User: A tryptophan sits on a strand of my target, beside a stretch of helices. The target is a type II toxin-antitoxin system RelE/ParE family toxin from Sphingomonas.

Target sequence: MAIVSWSIAASVELQAIIDFIDLSDSPAADRLGRRLAAAARSLDTFPNRGCEIAPGIRQLSVVYPYLIRYRVAGDRFEILSVRHGARDEDG

Starting 72-residue minibinder: DDAALREALSLVRSVRYVARVIEESNEDGELTEENKEAQPYLLARLLERVGAIAARADNGPEILERAEEALA

Folding the sequences together gives this model.
């Protein structure tokens, strides 16, 4: 039994992403949301789907161009952040 | 005037999409305690942003009324 929770920080980041897209293309915002939810839900079946980027922290890149970082603790998965992939470039 | 109303209604729609993402992340639609705590925070942020739009628009009272209706 897997439990997925969204940190407040990840929820705020998600809101910013959805807000930005919805203003110009509401159907695209809807589709992105559905894909993000499906990716998060898939961790129940495929908990190690993302790449480990630090001890206990993994990153999903399956919803291009967005990256989902999450913590794994047993059957609990905490979504820590949702970010546009270009922002993860070394600056 | 019409742009401001559209922007406010877009924000309302977006919060509903975000709430759905959080709910649908679990197959049963059950909310964790953290997920439950995030929802009032997202709503408060929405109201602050809609309020700012309304404060700058000539039709602010209409914007607030329409946003409340859409949120219901």
């Amino acid at each position: 039994m897997a439990i997925v929770s969204w940190s407040i920080a990840a929820s705020v980041e998600l809101q910013a992403i959805i807000d930005f897209i919805d203003l110009s293309d509401s159907p695209a915002a809807d589709r992105l949301g559905r894909r993000l939810a499906a990716a998060a839900r898939s961790l129940d079946t495929f908990p190690n789907r993302g790449c480990e980027i630090a001890p206990g922290i993994r990153q999903l890149s399956v919803v291009y161009p967005y990256l989902i970082r999450y913590r794994v603790a047993g059957d609990r998965f905490e979504i820590l952040s949702v970010r546009h992939g270009a922002r993860d470039e070394d600056g | 005037d019409d742009a401001a109303l559209r922007e406010a209604l877009s924000l309302v729609r977006s919060v509903r999409y975000v709430a759905r993402v959080i709910e649908e992340s679990n197959e049963d639609g059950e909310l964790t305690e953290e997920n439950k705590e995030a929802q009032p925070y997202l709503l408060a942020r929405l109201l602050e942003r809609v309020g700012a739009i309304a404060a700058r628009a000539d039709n602010g009272p209409e914007i607030l009324e329409r946003a409340e209706e859409a949120l219901a």

How do they meet?

Model: Every structure and outcome here is a computed prediction, with no assay behind it. The binder's first helix runs from target L23 to that tryptophan, W6. Its second helix reaches from the same strand to target D19.

User: Would V21K with R45Q be a step backward for this binder?

Model: Yes, predicted binding worsens sharply, and no reliable pose emerges. Binder V21 normally nestles among target W6, L14, G33 and A37, while binder R45 forms a salt bridge with target D19. Burying a charge or losing that bridge could each be responsible.

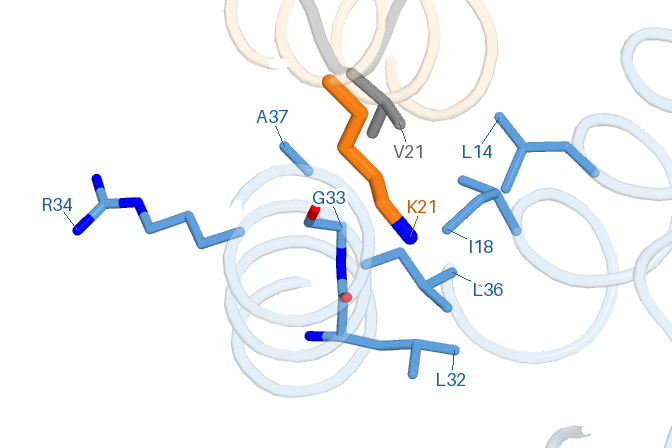
V21K laid onto the earlier pose near target L14, G33 and A37, with the old side chain gray, the new one orange and target residues blue. Each close-up shows one of several predicted models, with close polar atoms joined by dashes; a bond that most other predictions lack is treated as absent in the text.

User: Classify the effect of E34Y with N35M on binding.

Model: Decreased, in the prediction. Early in the second helix, Y34 adds hydrogen bonds to the backbone of target W6 and S7, but M35 loses the asparagine's bond to the W6 backbone. That loss may outweigh the gains.

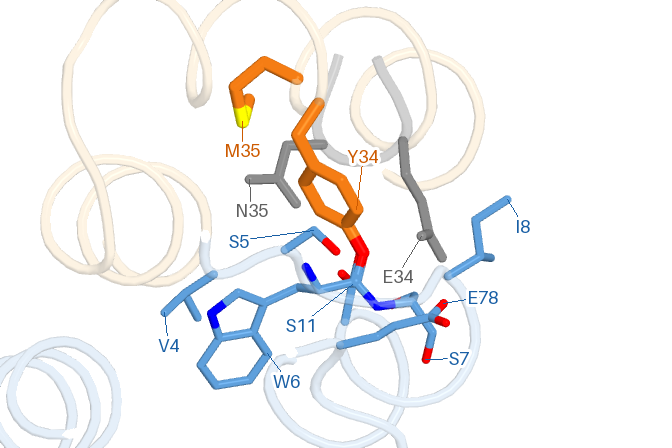
E34Y and N35M beside target S5, W6 and S7.

User: How does R13Y with E34N change affinity?

Model: It probably lowers it greatly, as the candidate has no dependable modelled pose. Tyrosine cannot reproduce binder R13's salt bridge to target D22, though the change at 34, against the target strand, may also contribute.

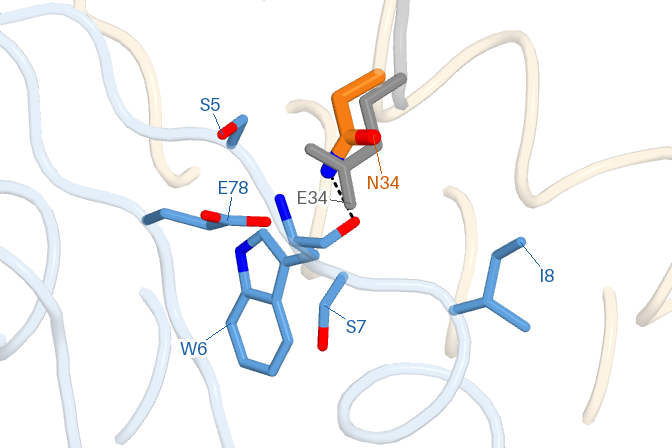
E34N near target S5, W6 and S7.

User: Would V21H bind better or worse than the best design so far?

Model: Far worse, by prediction, again without a trustworthy pose. This isolates position 21 and suggests that the hydrophobic hollow beside target W6 cannot accommodate a larger, polar side chain.

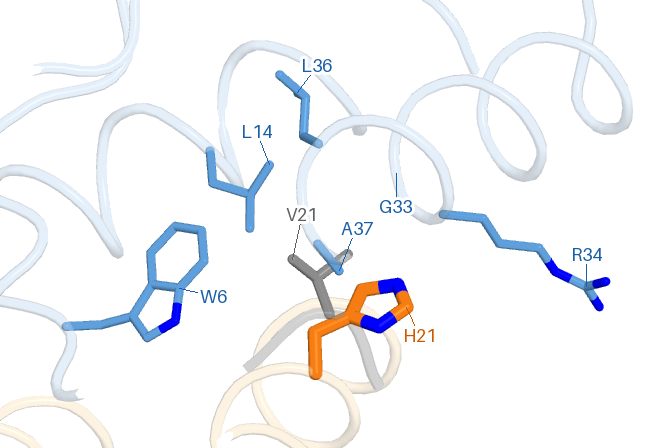
V21H among target W6, L14, G33 and A37.

User: Does Y17I with E37A make a better or a worse binder?

Model: A better predicted binder, and both changes carry forward. In the first helix, I17 keeps the tyrosine's packing on target I18 and A29 but gives up contact with S26 and D30. Binder A37 only grazes target I8. A compact hydrophobe at 17 may fit well, or removing the charge at 37 may help.

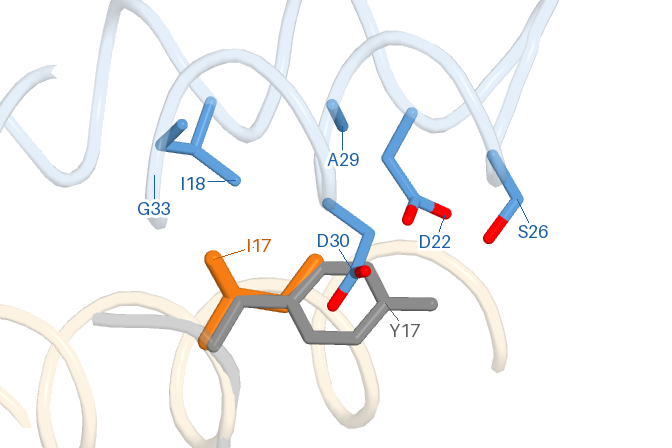
Y17I near target I18, S26, A29 and D30.

User: Would I22M with E34I be a step backward?

Model: Yes, modelled binding worsens. Binder M22 still touches target W6 and also reaches S11, while I34 rests on target S5 as the glutamate does. Binder L42 loses a backbone hydrogen bond to target Q15, but the cause is unclear.

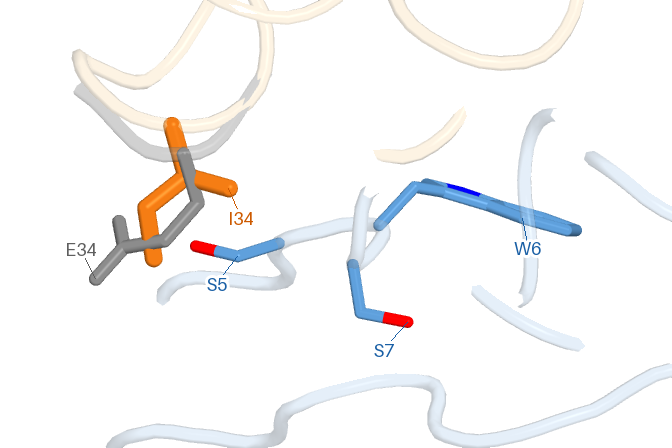
E34I beside target S5, W6 and S7.

User: Classify the effect of I22M alone.

Model: Predicted binding is decreased. The contact with target W6 survives, though binder E34 slips off target S5. Rigid, branched isoleucine may sit against the tryptophan better than flexible methionine.

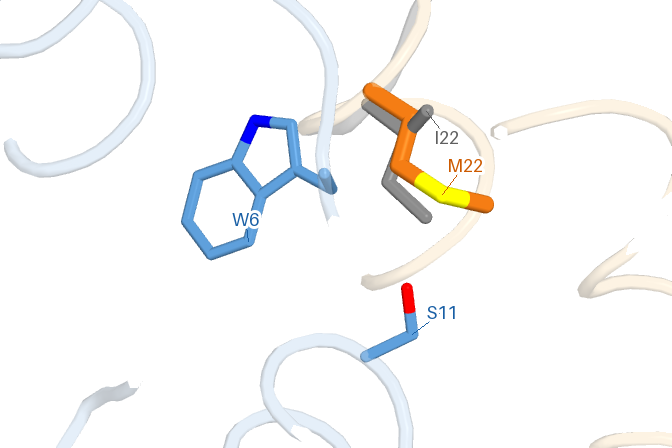
I22M near target W6 and S11.

User: How does E7R with I22M change affinity?

Model: It probably lowers it. Binder R7 gains a salt bridge to target D19 and packs on L23, but binder L11 and S14 lose contacts with D19. M22 stays on target W6. The new bridge does not rescue the methionine variant.

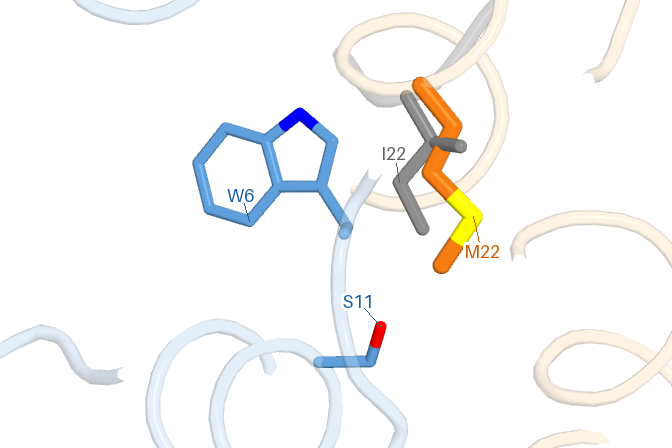
I22M next to target W6 and S11.

User: Would V18F with E34M bind better or worse?

Model: Much worse, the prediction says. Binder V18 fits against target L14, Q15 and I18, whereas phenylalanine keeps L14 and shifts toward S11. M34 touches target S5 and E78. Hydrogen bonds vanish elsewhere, so the ring may be wedging the helices apart, though it is not tested alone.

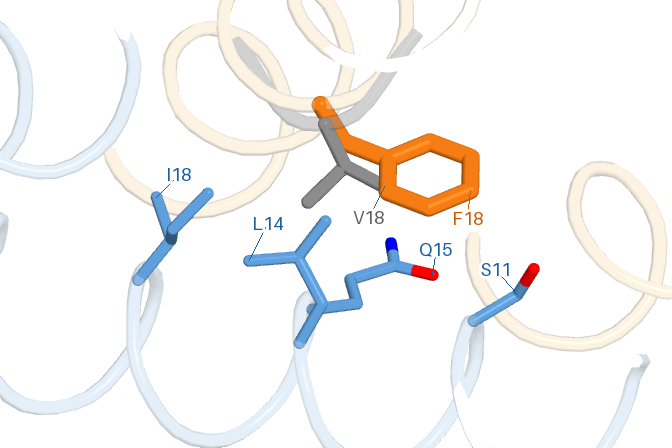
V18F among target S11, L14, Q15 and I18.

User: Does N35D make a better or a worse binder?

Model: A better one in the model, so it joins the best design so far. Binder D35 keeps the hydrogen bond to the backbone of target W6 while dropping contacts with V4 and S5. A carboxylate may accept that bond more strongly, but the contacts alone don't explain the gain.

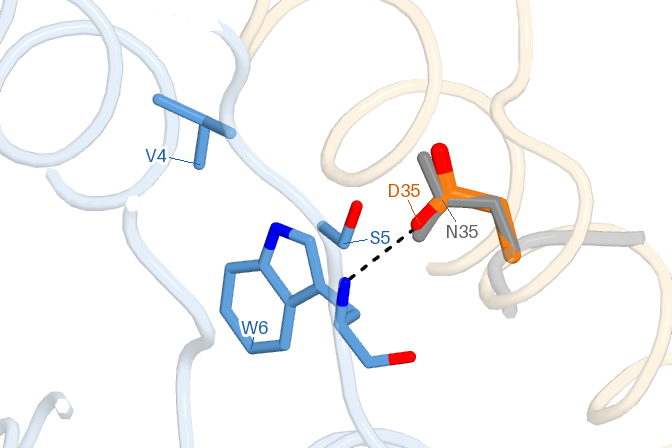
N35D beside target V4, S5 and W6.

User: Would L43K be a step backward?

Model: Yes, a large predicted one. Neither residue makes steady contact with the target, yet binder T32 and E34 lose contacts with target S5. Leucine here probably supports the binder's own fold.

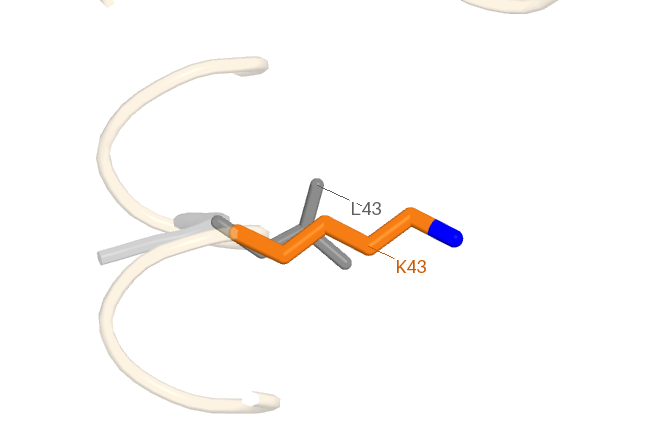
L43K, with no target residue close enough to draw.

User: Classify the effect of R45H.

Model: Computed binding is decreased. Histidine still touches target Q15, but it loses A16 and replaces the salt bridge to D19 with a hydrogen bond. Arginine's reach and charge both seem useful.

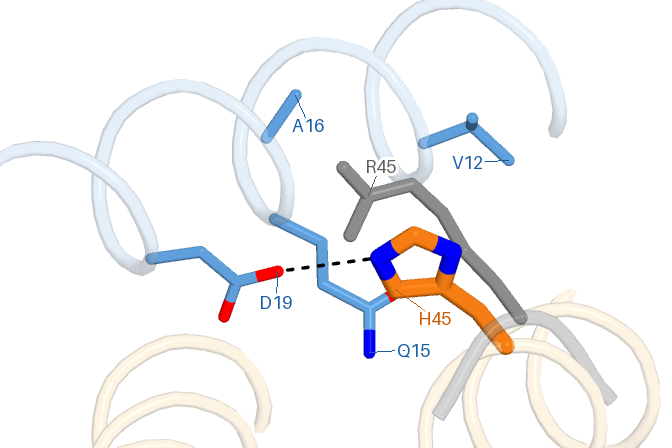
R45H near target Q15, A16 and D19.

User: How does A3E with I22M change affinity?

Model: It probably leaves it about unchanged. Binder position 3 has no lasting target contact either way, and M22 touches target W6 and S11. The contacts don't reveal why methionine is tolerated this time.

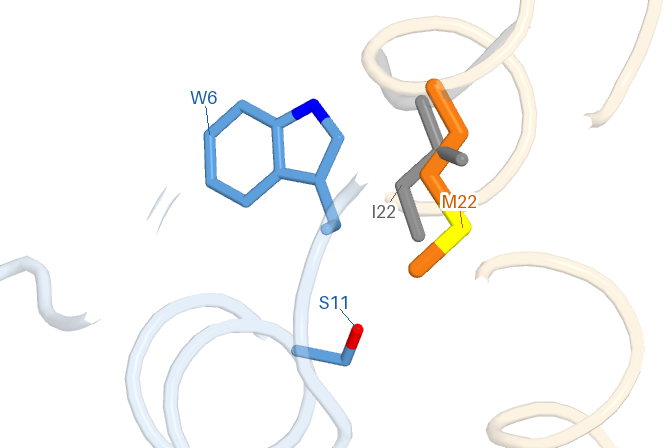
I22M alongside target W6 and S11.

User: Would I17R with R49N bind better or worse?

Model: Neither; about the same is predicted, so the changes are not kept. Binder R17 retains packing on target I18 and A29, adding salt bridges to D22 and D30 and a hydrogen bond to S26. In the second helix, N49 gives up the bridge to target D19. Gain and loss may cancel.

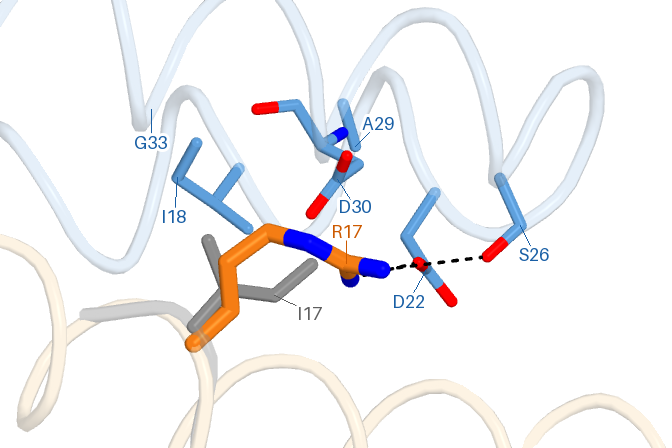
I17R among target I18, D22, S26, A29 and D30.

User: Does E7I with R45K make a better or a worse binder?

Model: A far worse one, as modelled. Binder I7 preserves packing on target L23, but K45 loses hold of target Q15, A16 and D19. Positive charge alone appears insufficient at 45, although I7 may share the blame.

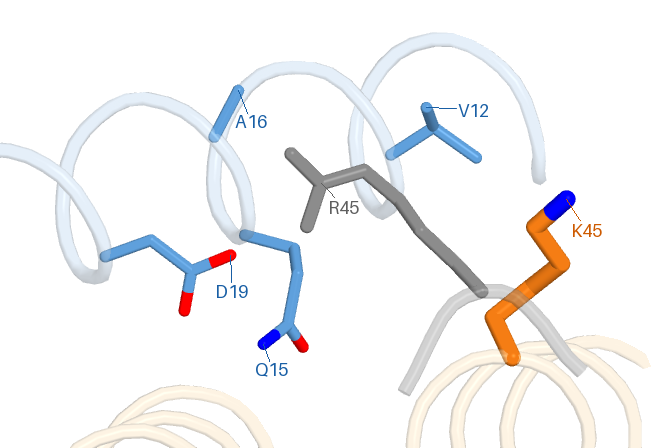
R45K near target Q15, A16 and D19.

User: Would E34I alone be a step backward?

Model: No, in predicted binding it is more like standing still, and E34 stays. Both side chains lean on target S5, so charge seems unimportant here. This points to I22M as the likelier problem in their earlier pairing.

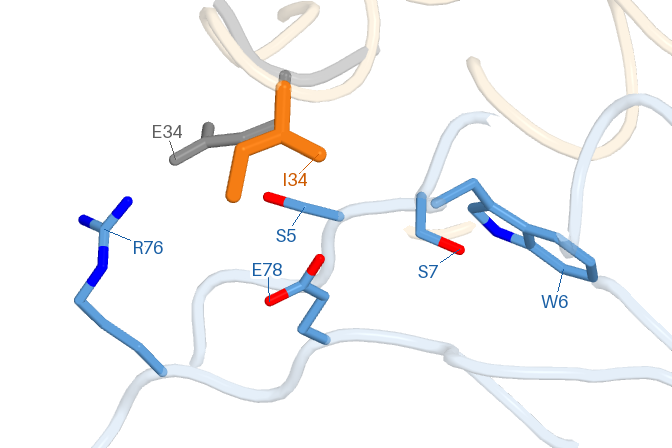
E34I near target S5, W6 and E78.

User: Classify the effect of D35L.

Model: Greatly decreased, by prediction. Leucine's side chain cannot hydrogen bond to the backbone of target W6. Binder T32 also lets go of target S5, and binder A38 of target I8, suggesting that D35 anchors this region.

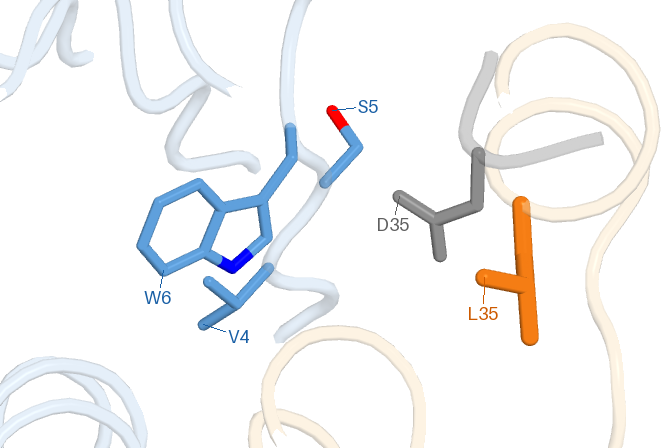
D35L beside target V4, S5 and W6.

User: Which design is best overall?

Model: The one carrying Y17I, E37A and N35D, which is predicted to bind far better than the start.

Final sequence: DDAALREALSLVRSVRIVARVIEESNEDGELTEEDKAAQPYLLARLLERVGAIAARADNGPEILERAEEALA

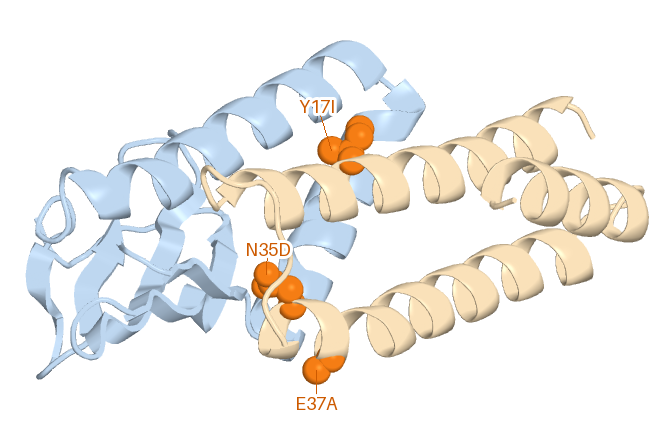
The final complex, with the target pale blue, the binder pale orange and the changed side chains as orange spheres.

User: What does this target want from a binder?

Model: The predictions favor compact hydrophobic residues along the binder's first helix: V21 in the hollow by target W6, I22 against that ring, and probably V18 on target L14, Q15 and I18. Position 17 covers target I18 and A29, where isoleucine serves and arginine may too.

They also favor a small hydrogen-bond acceptor at binder 35 for the target's W6 backbone, with aspartate ahead of asparagine. Binder R45 pairs best with target D19. Binder R13 and R49 bridge to target D22 and D19, though neither is tested alone. Position 34 appears more forgiving.

The predictions argue against large polar residues at 21, hydrophobic ones at 35 and shorter substitutes for R45. They also discourage a ring at 18, methionine at 22, and lysine in place of L43, even though that position lies away from the target.